# Shaping a minibinder against TonB

The target was the energy transducer TonB from Xanthocytophaga flavus, possibly a single domain of it. TonB proteins relay energy from the bacterial inner membrane to transporters in the outer membrane.

Target sequence: MPEFPGGVQAMHSFFKKNLQWPSNKTDIGGVVFVNFLIKPDGSIVEPGIAKGLTPDFDAEAIRVIKLMPNWIYPENPDETQLQGMRCSLPIRFSQK

Starting binder, 71 residues: MAGAIFYKNGFLYVYAKKDNPVFIIPKDYEIDKKDFKELEKLLEKIRKSKDKKERKKLYDKIIEILEKYVQ

Predicted starting complex, target first:
């Protein structure tokens, strides 16, 4: 299975550093589910929204997943994984 | 075998089959048993479904369950 480089802690640090609250605040946040294709070289392509929250949060989620480092791809991909793996990832927006 | 729900290195992986997305959820604790069984049922329905609209609704239900475990 694909892995974020440095594991879950590196992923949390990445989102903490790069996510921005998209506009003047509200007390509303939530989760955006993004999708993308991870290629065998670990690069991310075809970013999209699997389940959105608002246009502003969705746009920020797309912006940030484009900044992700290359993921670690499975060492011995089977024939069905030779061209990539489509993944879905949650991004939580919370202000505090 | 094909399709699974498993935890590895701080991530929950949920997938039905090769041509469907792999859900990758960062989490620190195990899924509730009722949710695990419901996810298994939904994944089986997705594997058997020939209707794209039906599969989208099933994926939306999976997302609703998984959102509970997102930090």
């Amino acid at each position: 299975m694909p892995e974020f480089p440095g594991g879950v802690q590196a992923m949390h640090s990445f989102f903490k550093k790069n996510l921005q609250w998209p506009s003047n605040k509200t007390d509303i946040g939530g989760v955006v589910f993004v999708n993308f294709l991870i290629k065998p070289d670990g690069s991310i392509v075809e970013p999209g929204i699997a389940k959105g929250l608002t246009p502003d949060f969705d746009a920020e989620a797309i912006r940030v997943i484009k900044l992700m480092p290359n993921w670690i791809y499975p060492e011995n991909p089977d024939e069905t994984q030779l061209q990539g793996m489509r993944c879905s990832l949650p991004i939580r927006f919370s202000q505090k | 075998m094909a399709g699974a729900i498993f935890y590895k290195n701080g991530f929950l992986y949920v997938y039905a089959k090769k041509d469907n997305p792999v859900f990758i959820i960062p989490k620190d604790y195990e899924i509730d048993k009722k949710d695990f069984k419901e996810l298994e049922k939904l994944l089986e329905k997705i594997r058997k479904s020939k209707d794209k609209k039906e599969r989208k609704k099933l994926y939306d239900k999976i997302i609703e369950i998984l959102e509970k475990y997102v930090q």

The site centred on the target strand running from M85 to R92. Binder strand 3 paired with it through backbone hydrogen bonds from binder V22 and I24. On one side, binder strands 1 and 2 covered the target's N-terminal loop and first helix. On the other, binder helix 2 lay against target V31, F33 and K51.

All structures and binding effects described here came from computation, not experiment. Every mutation was in the binder, and each variant was made from and compared with the best design so far.

## The binder's sheet and adjoining loops

The Y13->M, I24->W variant was built from the starting design and was predicted to be a far weaker binder. No reliable pose emerged. Binder Y13 had rested on target M1 and hydrogen-bonded to the backbone of target P2, while binder I24 had fitted against target W71 and C87. Methionine lacks the tyrosine hydroxyl, and tryptophan may have been too bulky for position 24, but either mutation could have been responsible.

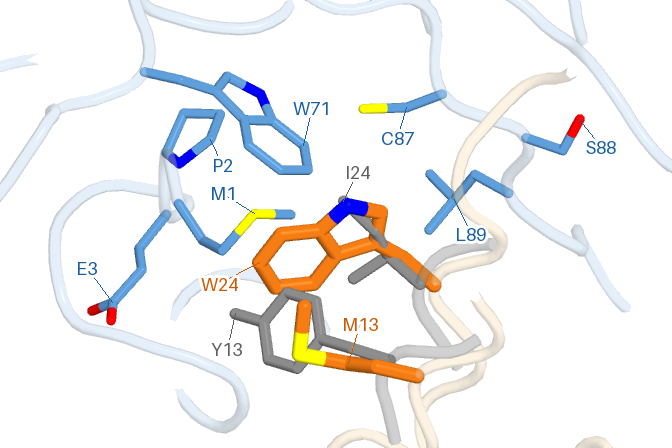
Y13->M and I24->W, with old side chains in gray, new ones in orange and target residues, including M1, P2, W71 and C87, in blue. The close-ups each come from a single predicted structure, whose polar contacts are dashed; the text follows the consensus of the predictions, so the two can differ.

Following N9->R and Q71->E, the modelled complex was about equally stable. Binder N9 had only grazed target E3 and V8, whereas the arginine formed a salt bridge with E3. That glutamate was already paired with binder K8, so a second positive partner may have added little. Binder position 71 stayed at the fringe, near target R92. Neither mutation was kept.

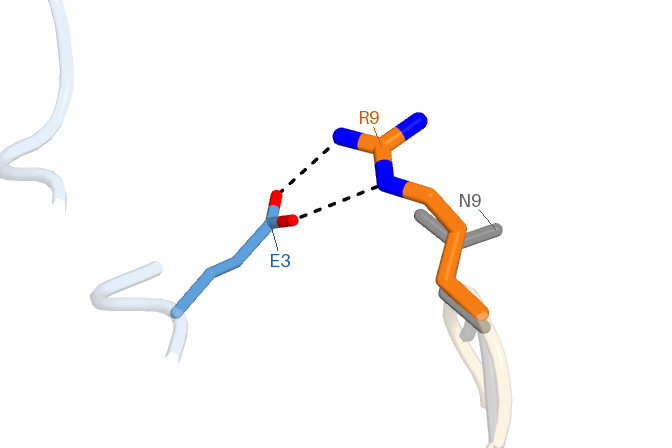
N9->R beside target E3.

The predicted effect of Y15->W and P21->F on affinity was beneficial. Tryptophan lay on target M1, as tyrosine had. Binder P21 had packed only against target R86, but phenylalanine reached target N35, C87 and S88 as well. A flat ring can cover more of a sheet than proline, which suggested position 21 as the source of the gain, although the mutations were not separated. Binder N20 also gained a hydrogen bond to the backbone of target T80. This variant became the best design so far.

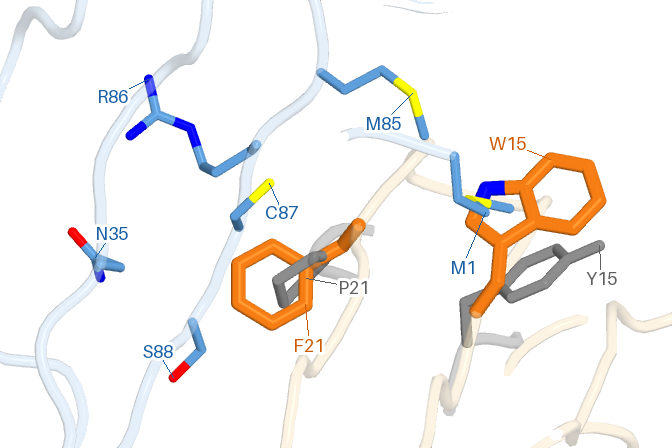
Y15->W and P21->F with target M1, N35 and M85 to S88.

The I25->V, Q71->A variant was expected to bind neither more strongly nor more weakly. Valine, shorter but still branched and hydrophobic, preserved the binder's contact with target P90. Alanine, like glutamine, hardly met target H12 and R92. Binder W15 newly touched target T80, and binder L66 touched target F33, without evident benefit. The variant was set aside.

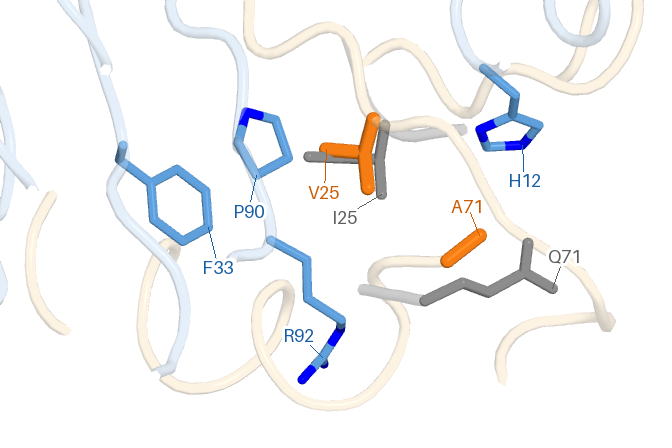
I25->V and Q71->A near target H12, F33, P90 and R92.

## Helix 2 and the periphery

With I25->V, Y29->E and E64->D, the computed complex was more stable. Binder V25 again sat on target P90, and position 29 had no lasting target contact before or after. Binder E64 had also lacked a partner, but the shorter aspartate formed a salt bridge with target K51. That bridge was a plausible explanation, since I25->V and the accompanying contact of binder L66 with target F33 had appeared before without a gain. All three mutations were carried forward.

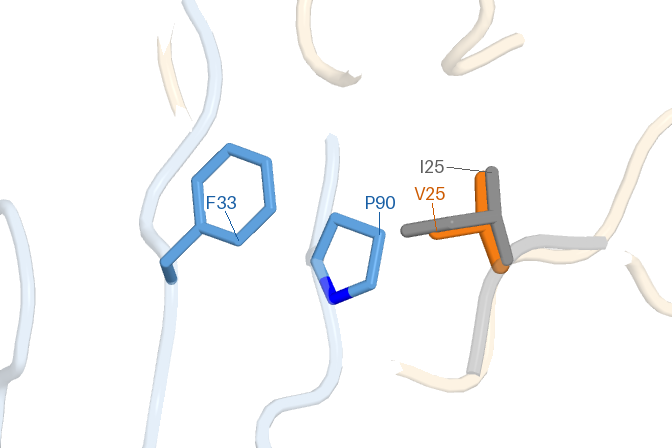
I25->V near target F33 and P90.

The pair K27->V and I31->L was predicted to benefit affinity. Both positions lay in a binder loop, and neither engaged the target consistently in either form. Elsewhere, binder K8 gained packing against target E3, while binder L66 drew away from target F33. These contacts did not explain the result. Both mutations entered the best design so far.

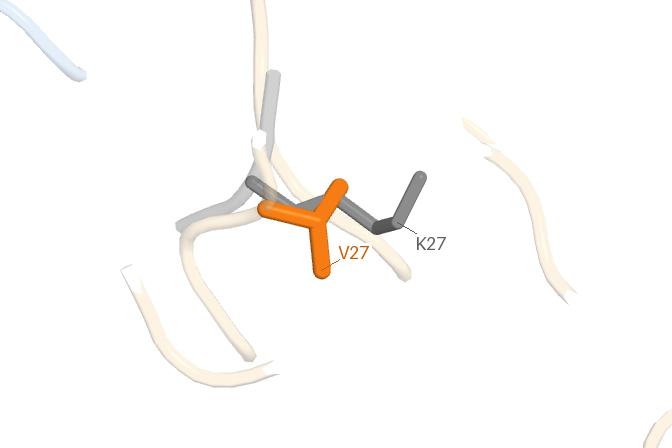
K27->V, with no target residue near enough to be drawn.

The K8->V, I63->F, L66->I variant was modelled as the weaker binder. Valine could not replace the salt bridge from binder K8 to target E3, and scarcely reached that residue. On helix 2, binder F63 added target A50 to the existing contacts with F33 and K51, and binder I66 settled against F33. The extra packing may have failed to repay the lost charge pair, or it may itself have crowded the interface. The mutations were dropped.

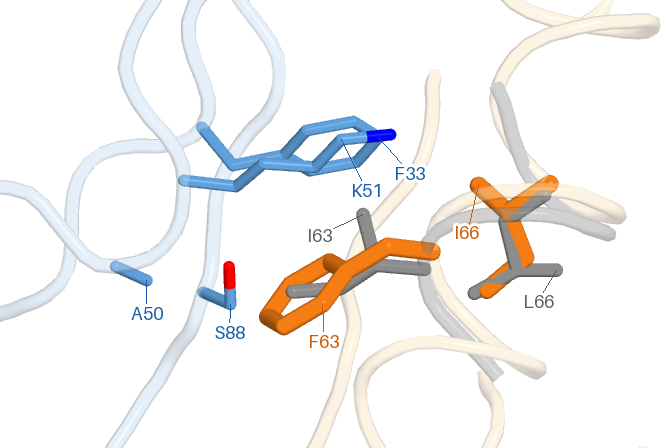
I63->F and L66->I facing target F33, A50 and K51.

## Strand 3 and its neighbours

After F11->I, V22->I and F23->Y, the predicted complex was much less stable, and the binder could not be placed with confidence. Binder F11 had covered target G7, V8 and M11, a patch suited to a broad hydrophobic ring. Binder V22 had nestled against target M1, M85 and C87, and binder F23 had lain over target S88. Losing the ring at 11 or enlarging the side chains of the paired strand could have spoiled the fit. None of these mutations was retained.

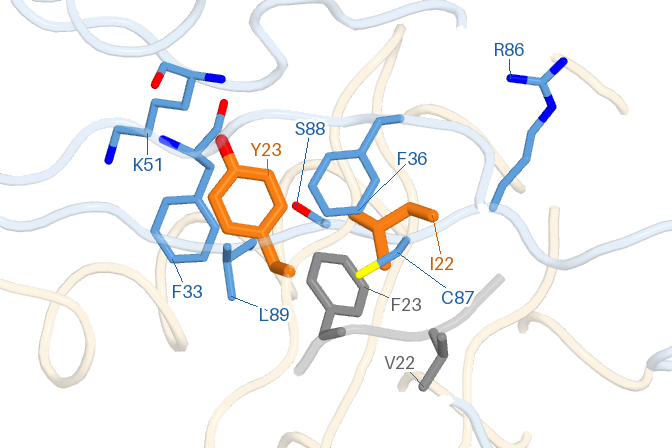
V22->I and F23->Y, overlaid on the earlier pose, near target F33, K51 and R86 to L89.

No appreciable effect on affinity was expected from N9->Y and K56->R. Tyrosine only brushed target V8, leaving binder position 9 peripheral. Binder K56 had barely reached target A50, whereas arginine donated a hydrogen bond to its backbone. Such a bond at the rim competes with water, which may explain the lack of reward. The best design so far was unchanged.

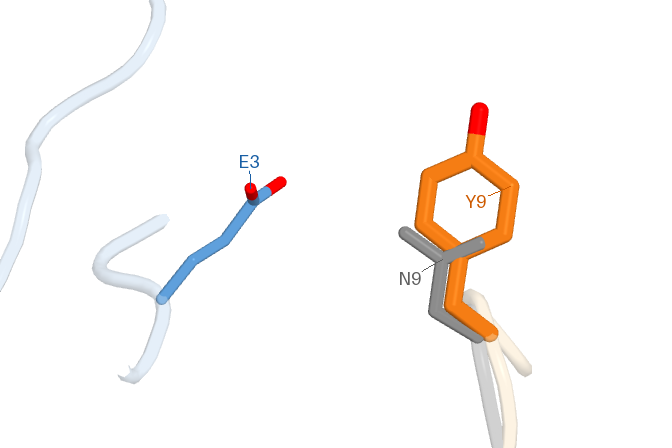
N9->Y near target E3.

The W15->Y, F21->H variant was predicted to bind about as well as its parent. Binder Y15 touched target M1 and M85. Histidine gave up the phenylalanine's packing on target N35, C87 and S88, but kept R86 and hydrogen-bonded to S88. Binder N20 also gained hydrogen bonds to the backbone of target G84 and R86. Polar contacts thus seemed able to stand in for some packing. The variant was not adopted.

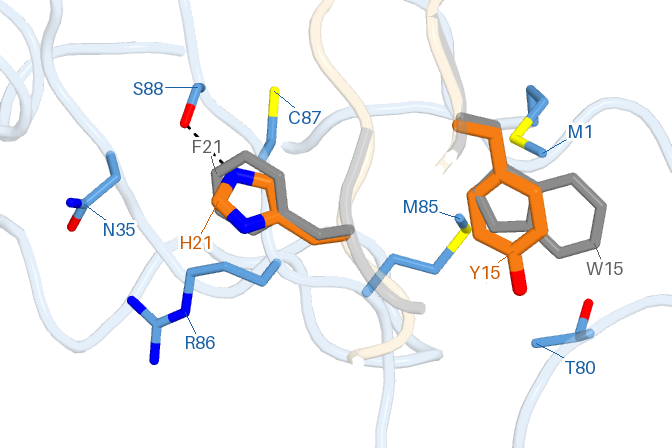
W15->Y and F21->H with target M1, N35, T80 and M85 to S88.

Following F6->M, F21->N and F23->S, the computed complex was far less stable and had no dependable arrangement. Binder F6 had rested on target M1, and binder F21 and F23 had together covered the target strand around S88. Removing these rings at once probably stripped away too much packing surface, though their individual shares were unknown. The variant was discarded.

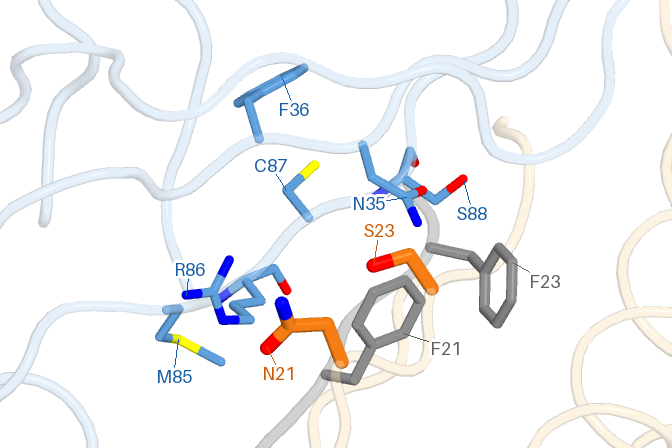
F21->N and F23->S, overlaid on the earlier pose, near target N35 and M85 to S88.

The modelled effect of F21->P, V70->E and Q71->N on affinity was detrimental. Proline reduced the contacts of binder position 21 to target R86 alone. Binder E70 kept valine's contacts with target V31, P90 and R92 and added a salt bridge to R92, while the backbone of binder N71 hydrogen-bonded to target H12. Losing the aromatic ring was a likely cause, consistent with the earlier gain, but a charge beside hydrophobic V31 and P90 could also have been costly. Nothing was carried forward.

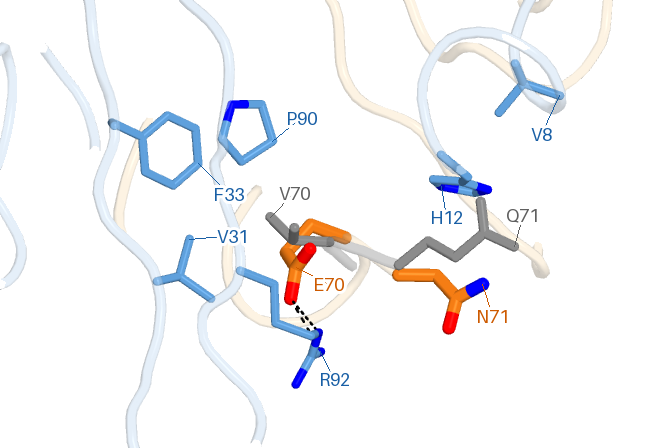
V70->E and Q71->N near target H12, V31, P90 and R92.

The F21->Y, F23->S variant was computed to be neither a stronger nor a weaker binder. Binder Y21 packed against target R86 and S88, though no longer against N35 or C87. Serine replaced the packing of binder F23 on target S88 with a hydrogen bond, and binder N20 again bonded to the backbone of target G84 and R86. A ring at 23 therefore appeared dispensable, at least with an aromatic residue at 21. The best design so far stood.

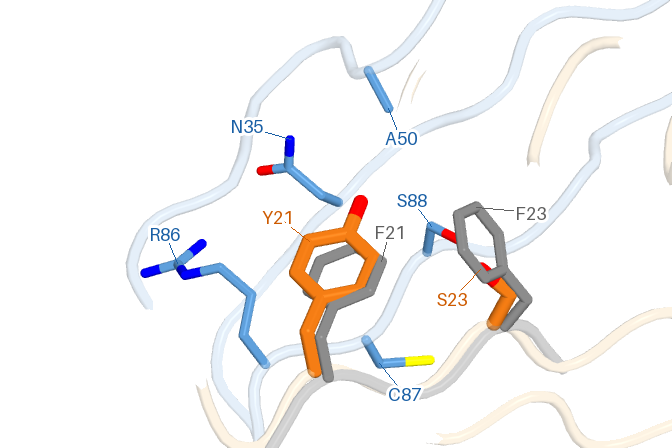
F21->Y and F23->S beside target N35 and R86 to S88.

With W15->Y and V22->A, the predicted complex was about as stable as before. Binder Y15 again met target M1 and M85. Alanine lost valine's packing on target M1, M85 and C87, yet preserved the backbone hydrogen bonds to target R86 and S88. Binder position 22 thus seemed to contribute mainly through its main chain, although the tyrosine may have offset some lost packing. Neither mutation was kept.

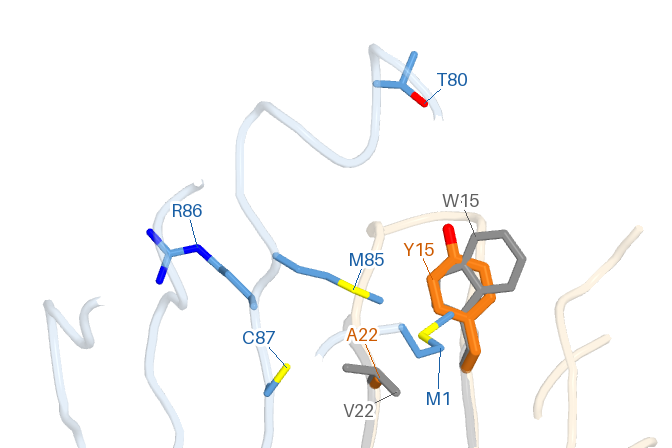
W15->Y and V22->A near target M1, M85, R86 and C87.

Together, F23->L and I24->A were predicted to harm affinity. Leucine still lay on target S88. Alanine retained the backbone bond to S88 but no longer reached target W71 and C87, and binder F21 slipped off target N35 and C87. Since position 23 had tolerated even serine, the hydrophobic space vacated by binder I24 was the likelier cause. The variant was dropped.

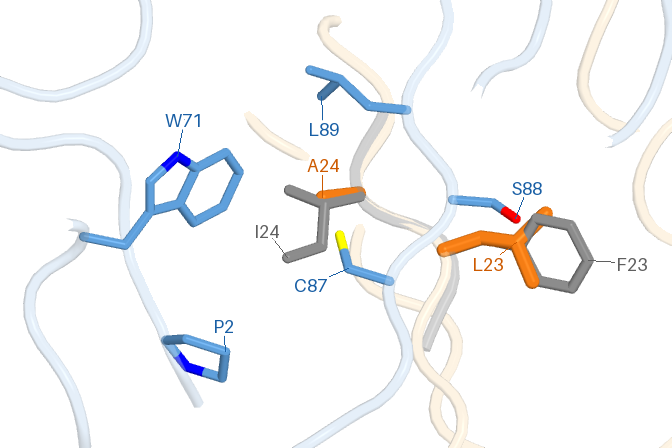
F23->L and I24->A with target P2, W71 and C87 to L89.

The G10->I, F23->K, E67->F variant was expected to be a much weaker binder, and no credible pose was found. Binder E67 had packed on target V31 and F33 and formed a salt bridge with target K51, which phenylalanine could not do. Lysine brought a positive charge to where binder F23 had covered target S88. Binder G10 had hardly touched target V8, but replacing a loop glycine with a branched residue can strain the fold. Any of these could have contributed, and none was kept.

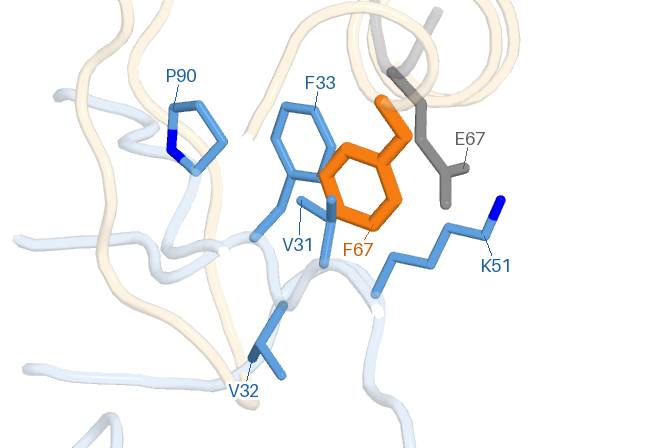
E67->F, overlaid on the earlier pose, near target V31, F33, K51 and P90.

## The interface as a whole

The best design overall carried Y15->W, P21->F, I25->V, K27->V, Y29->E, I31->L and E64->D. It was predicted to bind far better than the starting design, with a confidently modelled interface.

Final binder: MAGAIFYKNGFLYVWAKKDNFVFIVPVDEELDKKDFKELEKLLEKIRKSKDKKERKKLYDKIIDILEKYVQ

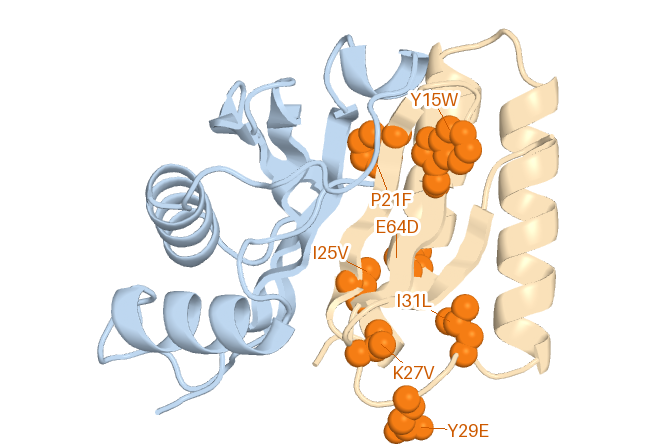
The final complex, with the target in pale blue, the binder in pale orange and side chains that differ from the start as orange spheres.

The predictions favored a binder strand paired with target R86 and S88 through the backbone of positions 22 and 24. Valine or alanine served at 22, whereas 24 appeared to need a medium hydrophobic side chain, such as isoleucine, against target W71 and C87. Binder position 21 suited an aromatic ring, whether phenylalanine, tyrosine or histidine. Position 23 accepted phenylalanine or, alongside Y21, serine, and 25 took valine or isoleucine against target P90.

Around that strand, the favored designs kept aromatic binder residues at 6, 13 and 15 over target M1, and at 11 against the target's first helix. They matched target E3 with binder K8, and target K51 with binder D64 and E67, while binder I63 and V70 covered target F33, V31 and P90. Most of these preferences were inferred from combined mutations. On that evidence, the predictions argued against proline at 21, a very small or very large residue at 24, removing several aromatic rings together, and breaking the established salt bridges. Extra polar contacts at binder positions 9, 56 and 71 brought no evident predicted gain.